# Side-chain preferences of a nanobody against a DUF2249 domain-containing protein

The target, a DUF2249 domain-containing protein from unclassified Gammaproteobacteria, has the sequence: MPHFPENPLANMAFDPSAIDRTIDLDEPDETAALAQVERLIAEAPPGQCLLLRFPPATGDGRETLFQPLGRFLLEARRAGRIARCLPAADGAGYVIALPASSESD

The starting design, a nanobody (VHH) of 124 residues, has the sequence: QVQLQESGGGLVQPGGSLRLSCAASGRTIHTLDLGWFRQAPGKGREFVASIWSLTGSADYTDSVKGRFTISRDNAKNTMYLQMNNLKPEDTATYYCARLKRGRSVGDVEGYDHWGQGTQVTVSS

Computed backbone of the complex, before any changes:
């Protein structure tokens, strides 16, 4: 699991009206789900805020996308493809913000 | 600035194969979202295939699925398009280009840094 520092602004928590688009990641295959997310990020308008949702943990030990998607989103942020990512409070999603302007050549 | 240059085109019989190359300079290829387009005489450029920088996953137009494979070799800073089972309708000038951020993969206006093109002719 990628470690995110505790967000001291948790009181400014996720505002549904600030989300431009909610995407339900229904792909059962992890590789396909990550490819879907990369396409969404590449095609999204600058400054857009997306909520990515995936099936929650069931308590029976089945893996969710929380860890692999978190690792991918951190790499995407380091590469400048997204500006921010925050886990959803219920652990079954991420809020991401696209950079406000195009990446320079 | 990134520059892209295509090569590997030629004349081939139906059912034959060619591999196109798109050599990049100015930036490392694994940082680029790249695509192949083709243009037949009298027609606009149409999307053929793309490869995504982070996952390395690919998209293909329906008419080439199962016949064409896009790939890249980071050591040679080159993207490839392996074209198998070629048909006369694949005859076109093939171009590679970089996908701009915030644009749809199939939108020709969403690409820049176009190469100069390489001709593929499929004829008996």
């Amino acid at each position: 699991m990628p470690h995110f520092p505790e967000n001291p602004l948790a009181n400014m928590a996720f505002d549904p009206s600030a989300i431009d688009r909610t995407i339900d990641l229904d792909e059962p295959d992890e590789t396909a789900a990550l490819a879907q997310v990369e396409r969404l990020i590449a095609e999204a308008p600058p400054g857009q805020c997306l909520l990515l949702r995936f099936p929650p943990a069931t308590g029976d030990g089945r893996e969710t996308l929380f860890q692999p998607l978190g690792r991918f989103l951190l790499e995407a942020r380091r590469a400048g493809r997204i500006a921010r990512c925050l886990p959803a409070a219920d652990g079954a999603g991420y809020v991401i913000a696209l950079p406000a302007s195009s990446e320079s050549d | 600035q990134v520059q892209l240059q295509e090569s590997g085109g030629g004349l081939v019989q139906p059912g034959g194969s060619l591999r196109l190359s798109c050599a990049a300079s100015g930036r490392t290829i694994h940082t680029l979202d790249l695509g192949w387009f083709r243009q037949a005489p009298g027609k606009g450029r149409e999307f053929v295939a793309s490869i995504w920088s982070l996952t390395g996953s690919a998209d293909y137009t329906d008419s080439v699925k199962g016949r064409f494979t896009i790939s890249r070799d980071n050591a040679k800073n080159t993207m490839y398009l392996q074209m198998n089972n070629l048909k006369p309708e694949d005859t076109a000038t093939y171009y590679c280009a970089r996908l701009k951020r915030g644009r749809s993969v199939g939108d020709v206006e969403g690409y820049d840094h176009w190469g100069q093109g390489t001709q593929v002719t499929v004829s008996s």

All structures and outcomes here are computational predictions, and none comes from an assay. Residues are numbered sequentially along each chain, not by an antibody scheme.

The site is largely helical. On the target, Leu34, Phe72 and Ala76 offer nonpolar surface beside the charged Glu38, and Arg39, Ala42, Glu43 and the loop residue Arg81 extend the site. The binder's CDR2 lies across Glu38, its CDR1 meets Arg81, and its CDR3 reaches Ala42 and Glu43. Each variant edits the running best, initially the starting design.

(1) The I29G, W52L, R98N variant is predicted to bind far more strongly than the starting design. In CDR2, Leu52 keeps the tryptophan's packing on target Glu38 and Arg39 but leaves Ala42. Binder Ser57, Arg101 and Val105 gain packing on target Ala35, Ala42 and Arg39, respectively, so the smaller side chain may let the loops settle closer. Positions 29 and 98 make no steady contact before or after. All three edits are carried forward.

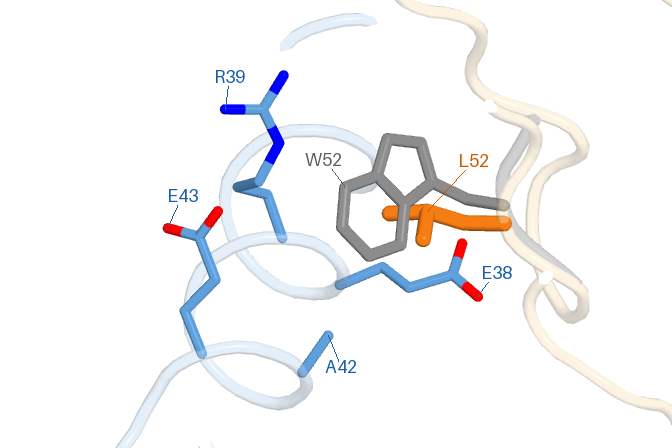
W52L beside target Glu38, Arg39, Ala42 and Glu43, with the old side chain gray, the new one orange and target residues blue. In every panel, a dashed line is a polar contact in that particular model; a bond that most other predictions lack is treated as absent in the text.

(2) The L32F, L54F variant is classed by prediction as strongly affinity-reducing. In CDR1, Leu32 only grazes target Arg81, whereas CDR2's Leu54 packs against target Glu38, Phe72, Glu75 and Ala76. The variant has no reliable pose, so crowding by the aromatic rings is only a possibility.

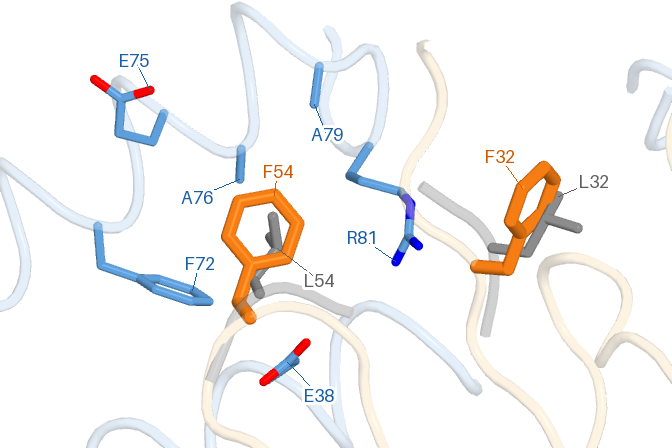
L54F and L32F with target Glu38, Phe72, Glu75, Ala76 and Arg81.

(3) With T55R and G102Y, the design is a much weaker predicted binder. In CDR2, Arg55 keeps the threonine's packing and backbone hydrogen bond but loses its side-chain bond to target Glu38, despite the complementary charge. In CDR3, Tyr102 trades glycine's backbone bond with target Ala42 for packing on Ala44, Pro45 and Pro46. The new packing seems not to repay the lost bonds.

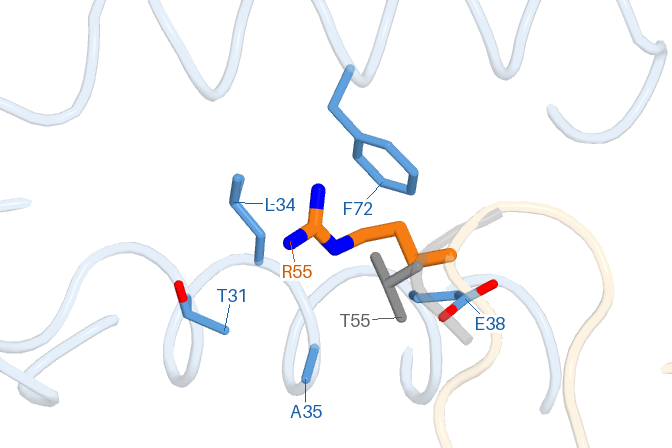
T55R with target Leu34, Ala35, Glu38 and Phe72.

(4) The L32Y, L54K variant appears, in the model, to bind far less strongly than the running best. No dependable pose emerges. Lysine would bring a charge to the partly nonpolar patch that holds binder Leu54, although the bulky Tyr32 could also be responsible.

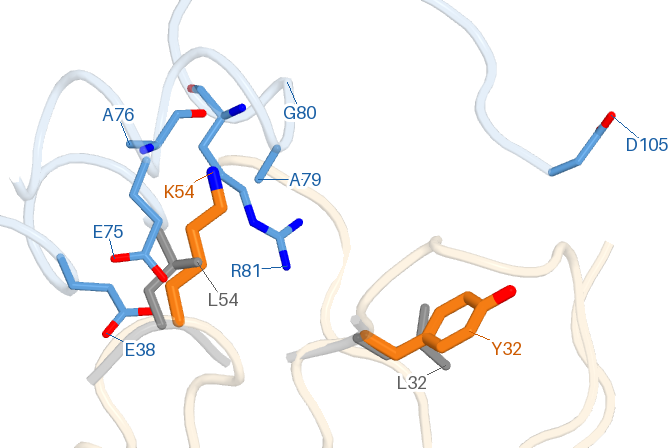
L54K and L32Y laid onto the earlier design's pose, near target Glu38, Ala76 and Arg81.

(5) The pair L54N, T55K is computed to reduce affinity sharply. The placement is again uncertain. These edits remove both the leucine's nonpolar surface and the threonine hydroxyl that bonds to target Glu38, plausibly undermining the CDR2 anchor.

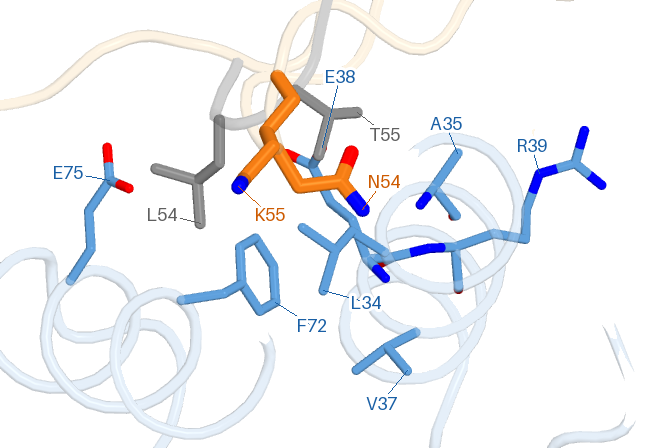
L54N and T55K laid onto the earlier design's pose, near target Leu34, Glu38 and Phe72.

(6) Applying L52W and N98R gives a far weaker predicted binder. Trp52 regains target Ala42, but binder Ser57 and Val105 lose their packing on target Ala35 and Arg39. Arg98 merely brushes the target's tail. Since Gly29 remains, the gain in variant 1 seems to depend on Leu52, Asn98 or both.

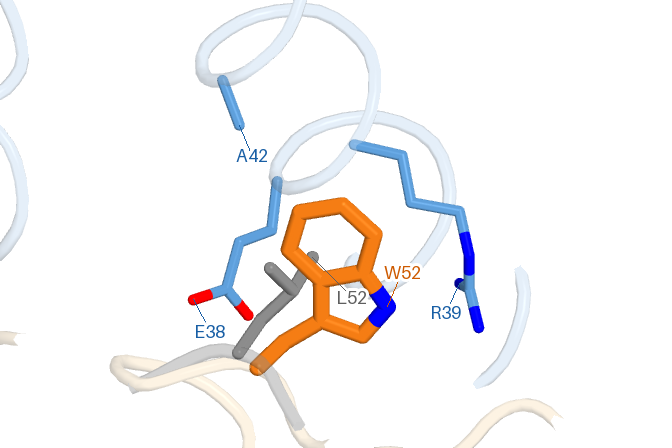
L52W with target Glu38, Arg39 and Ala42.

(7) The H30N, L32P variant is predicted to bind more strongly than the running best. In CDR1, His30 has no steady contact, whereas Asn30 packs on target Ala79 and hydrogen-bonds to its backbone. Pro32, like the leucine, only skims target Arg81, but may stiffen the loop. Both edits are kept, with their shares unresolved.

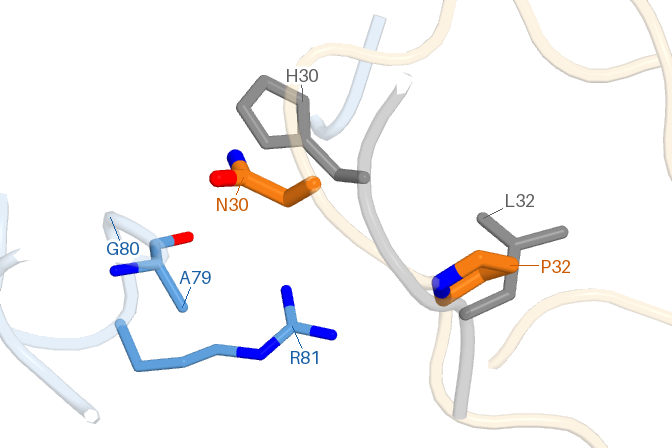
H30N and L32P with target Ala79, Gly80 and Arg81.

(8) The D33E, D59N, R101H variant is classed by prediction as markedly affinity-reducing. In CDR1, Glu33 retains the aspartate's salt bridge to target Arg81 and its nearness to the like-charged Glu38. In CDR2, Asn59 reduces a salt bridge with target Arg39 to a hydrogen bond. In CDR3, residue 101 moves from target Ala42 and Arg81 to Pro46 and Pro99. Binder Asn30 also loses target Ala79, leaving several possible causes.

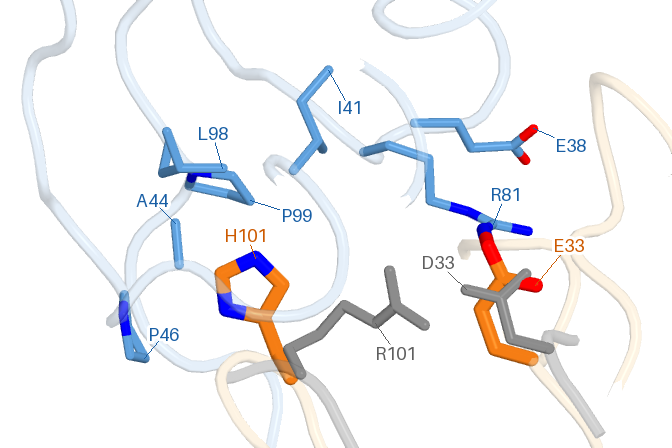
R101H and D33E with target Glu38, Pro46, Arg81 and Pro99.

(9) With D33R, G102P and R103K, the design is expected to be a much weaker binder. Arg33 swaps the bridge to target Arg81 for one to Glu43, but approaches the like-charged Arg39. Pro102, which has no amide hydrogen, loses the backbone bond with target Ala42, while residue 103 stays peripheral. Binder Asn30 and Thr31 also lose hydrogen bonds, suggesting that CDR1 shifts.

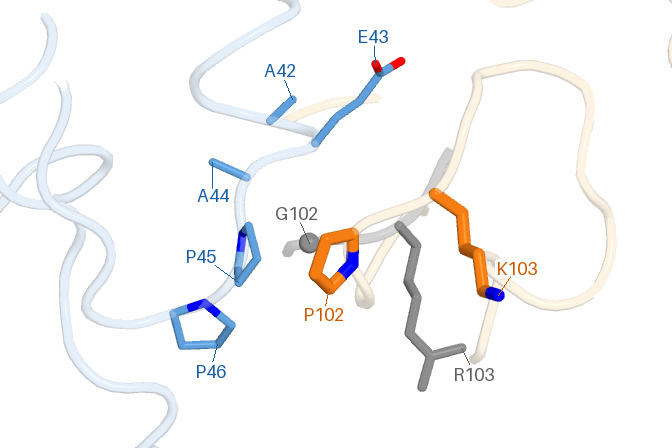
G102P and R103K with target Ala42, Glu43 and Ala44.

(10) The N98Y, R101N variant appears, by computation, to bind far less strongly. It yields no trustworthy pose. Asparagine is probably too short to reproduce Arg101's packing on target Ala42 and Arg81, and tyrosine at the noncontacting position 98 might disturb CDR3.

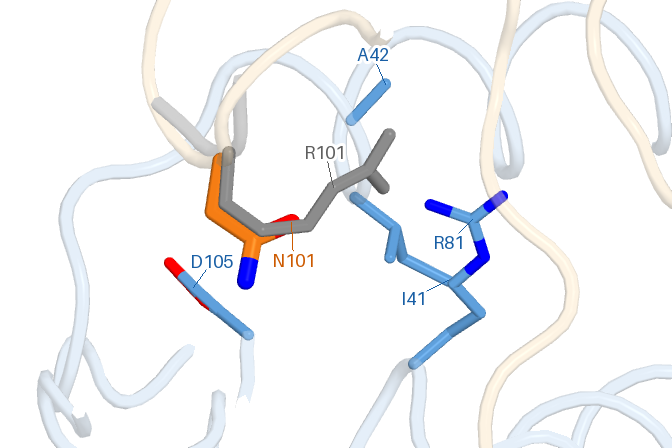
R101N with target Ile41, Ala42, Arg81 and Asp105.

(11) The pair L54M, G102N is predicted to be strongly affinity-reducing. Met54 keeps the leucine's contacts, and Asn102 keeps the bond with target Ala42 while adding contacts from Ala44 to Pro46. The contacts do not explain the loss; methionine's flexibility or backbone strain on replacing glycine might.

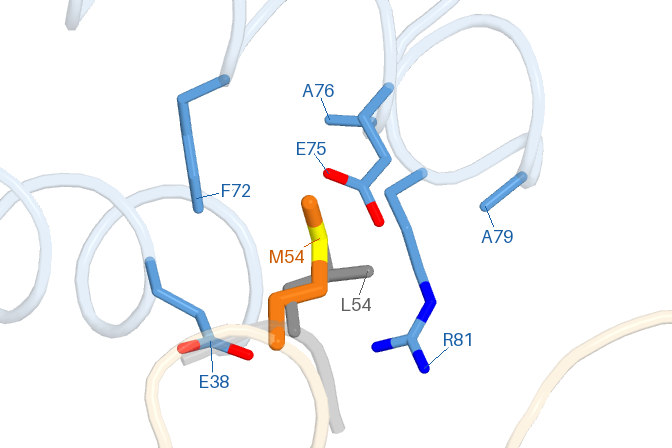
L54M with target Glu38, Phe72, Glu75 and Ala76.

(12) Introducing N30V, G56Q and D59Y makes a far weaker predicted binder. The complex cannot be placed with confidence. Valine cannot form Asn30's side-chain bond to target Ala79, glutamine adds bulk near Glu38, and tyrosine cannot replace Asp59's salt bridge with Arg39. Any of these could matter.

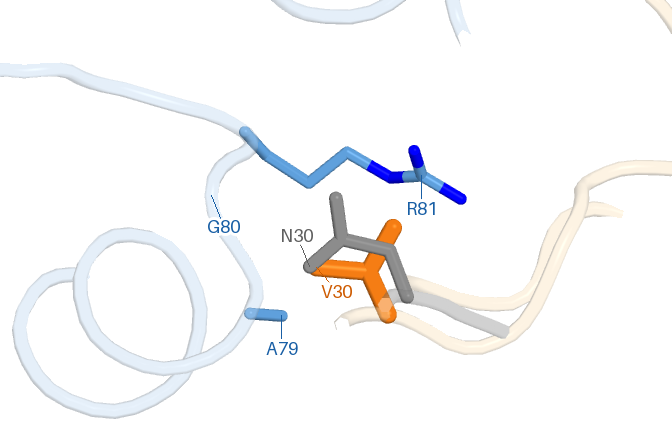
N30V laid onto the earlier design's pose, near target Ala79, Gly80 and Arg81.

(13) The D33S, G102S, R103Y variant is modelled as binding less strongly than the running best. Ser33 gives up the bridge to target Arg81, binder Ser102 adds a bond to the backbone of target Ala44, and Tyr103 remains marginal. Binder Asn30 loses its bond to target Ala79 and Arg101 leaves Ala42, which may outweigh the addition.

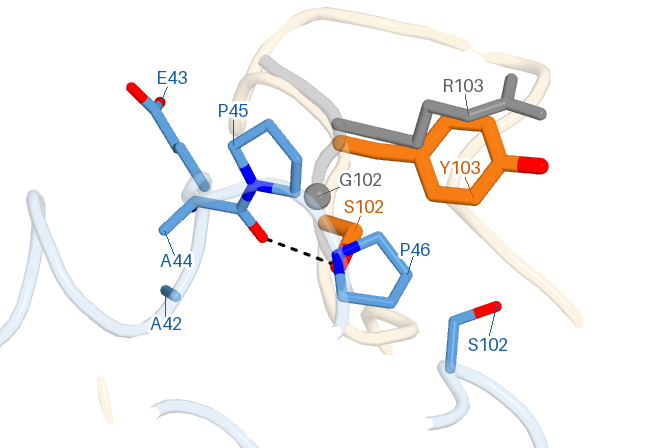
G102S and R103Y with target Ala42, Glu43 and Ala44.

(14) The pair N30L, L54T is classed by prediction as greatly affinity-reducing. No reliable pose results. Leu30 lacks the amide that bonds to target Ala79, and the short, polar Thr54 probably covers target Phe72 and Ala76 poorly.

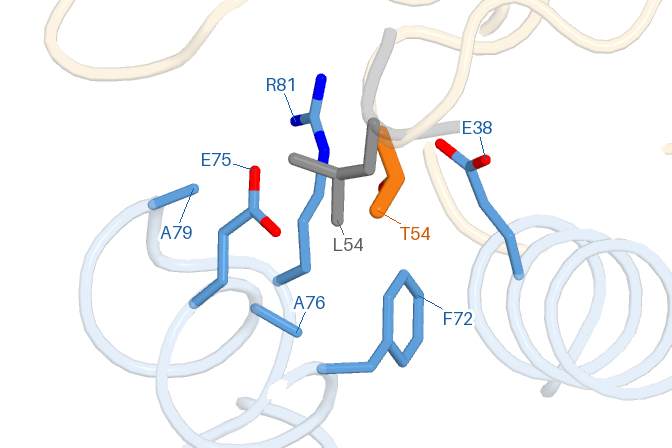
L54T laid onto the earlier design's pose, near target Glu38, Phe72 and Ala76.

(15) With N30A, T31P and L54I, the design is predicted to be about as effective a binder as the running best. Ile54 reproduces the leucine's contacts, and Pro31 retains the backbone bond to target Arg81. Ala30 packs on target Ala79 without a hydrogen bond, so that bond appears dispensable. The edits are not adopted.

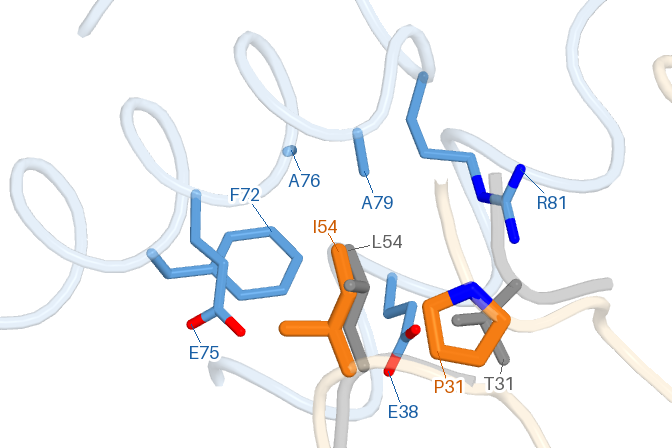
L54I and T31P with target Glu38, Phe72, Ala76 and Arg81.

(16) The D33A, R103Y variant is predicted to bind more strongly than the running best. Ala33 makes no steady contact, giving up the bridge to target Arg81 but also the likely repulsion from Glu38. Tyr103, like the arginine, hardly meets the target. Binder Pro32, Leu52 and Ser57 gain contacts with target Ala42, Ala35 and Arg39, respectively, although Ser53 loses its bond to Arg81. Charge relief may help, but variant 13 also removes this charge and carries Tyr103, so alanine itself or the retained Gly102 probably matters. Both edits are carried forward.

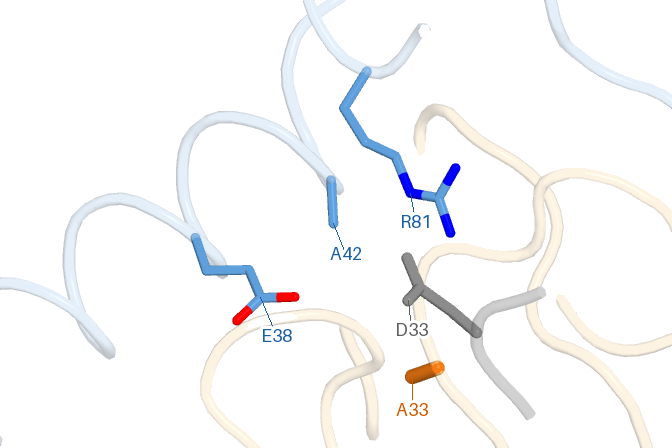
D33A with target Glu38, Ala42 and Arg81.

(17) The L54F, G56E, R101Y variant is computed to lower affinity steeply. Phe54 loses the leucine's packing on target Phe72, Glu75 and Ala76, suggesting that the ring fits poorly. Glu56 puts an acid near target Glu38, though contact is slight, and residue 101 shifts from target Ser102 to Ala42.

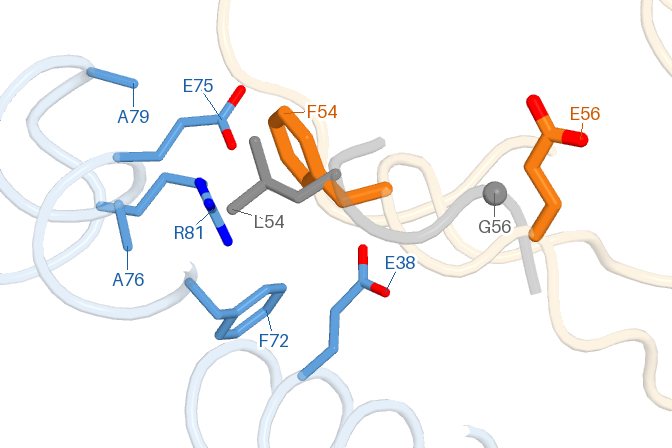
L54F and G56E with target Glu38, Phe72, Glu75 and Ala76.

(18) With G29I and N30H, the design is expected to bind about as well as the running best. Gly29 and Asn30 now only brush the target, and the restored starting residues engage it no more, which is consistent with the neutral outcome. The edits are not kept.

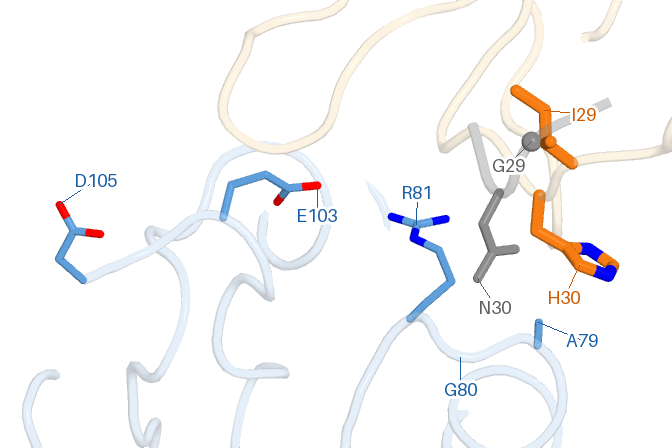
N30H and G29I with target Ala79, Arg81 and Glu103.

The overall best is variant 16, which carries I29G, H30N, L32P, D33A, W52L, R98N and R103Y. It has a confidently modelled interface and is predicted to bind far more strongly than the starting design.

Its sequence is: QVQLQESGGGLVQPGGSLRLSCAASGRTGNTPALGWFRQAPGKGREFVASILSLTGSADYTDSVKGRFTISRDNAKNTMYLQMNNLKPEDTATYYCANLKRGYSVGDVEGYDHWGQGTQVTVSS

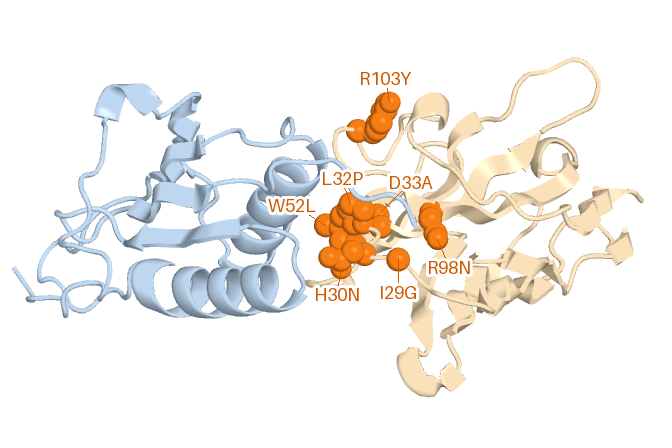
The whole final complex, with the target pale blue, the binder pale orange and side chains that differ from the start as orange spheres.

The predictions favor a binder anchored by CDR2 around target Glu38, although the grouped edits leave individual contributions uncertain. Binder position 54 suits a branched aliphatic residue, leucine or isoleucine, against target Phe72 and Ala76. Thr55 supplies a hydroxyl for target Glu38, while Ser57 and an acidic residue at 59 engage target Arg39. Leu52 with Asn98 is preferred to the original tryptophan and arginine. Gly102 in CDR3 pairs with the backbone of target Ala42, and the favored CDR1 has Pro32 and a small, uncharged Ala33, with more freedom at positions 29 to 31. The predictions discourage aromatic, polar or flexible residues at 54, long basic ones at 55, and replacement of Gly56, Asp59, Arg101 or Gly102.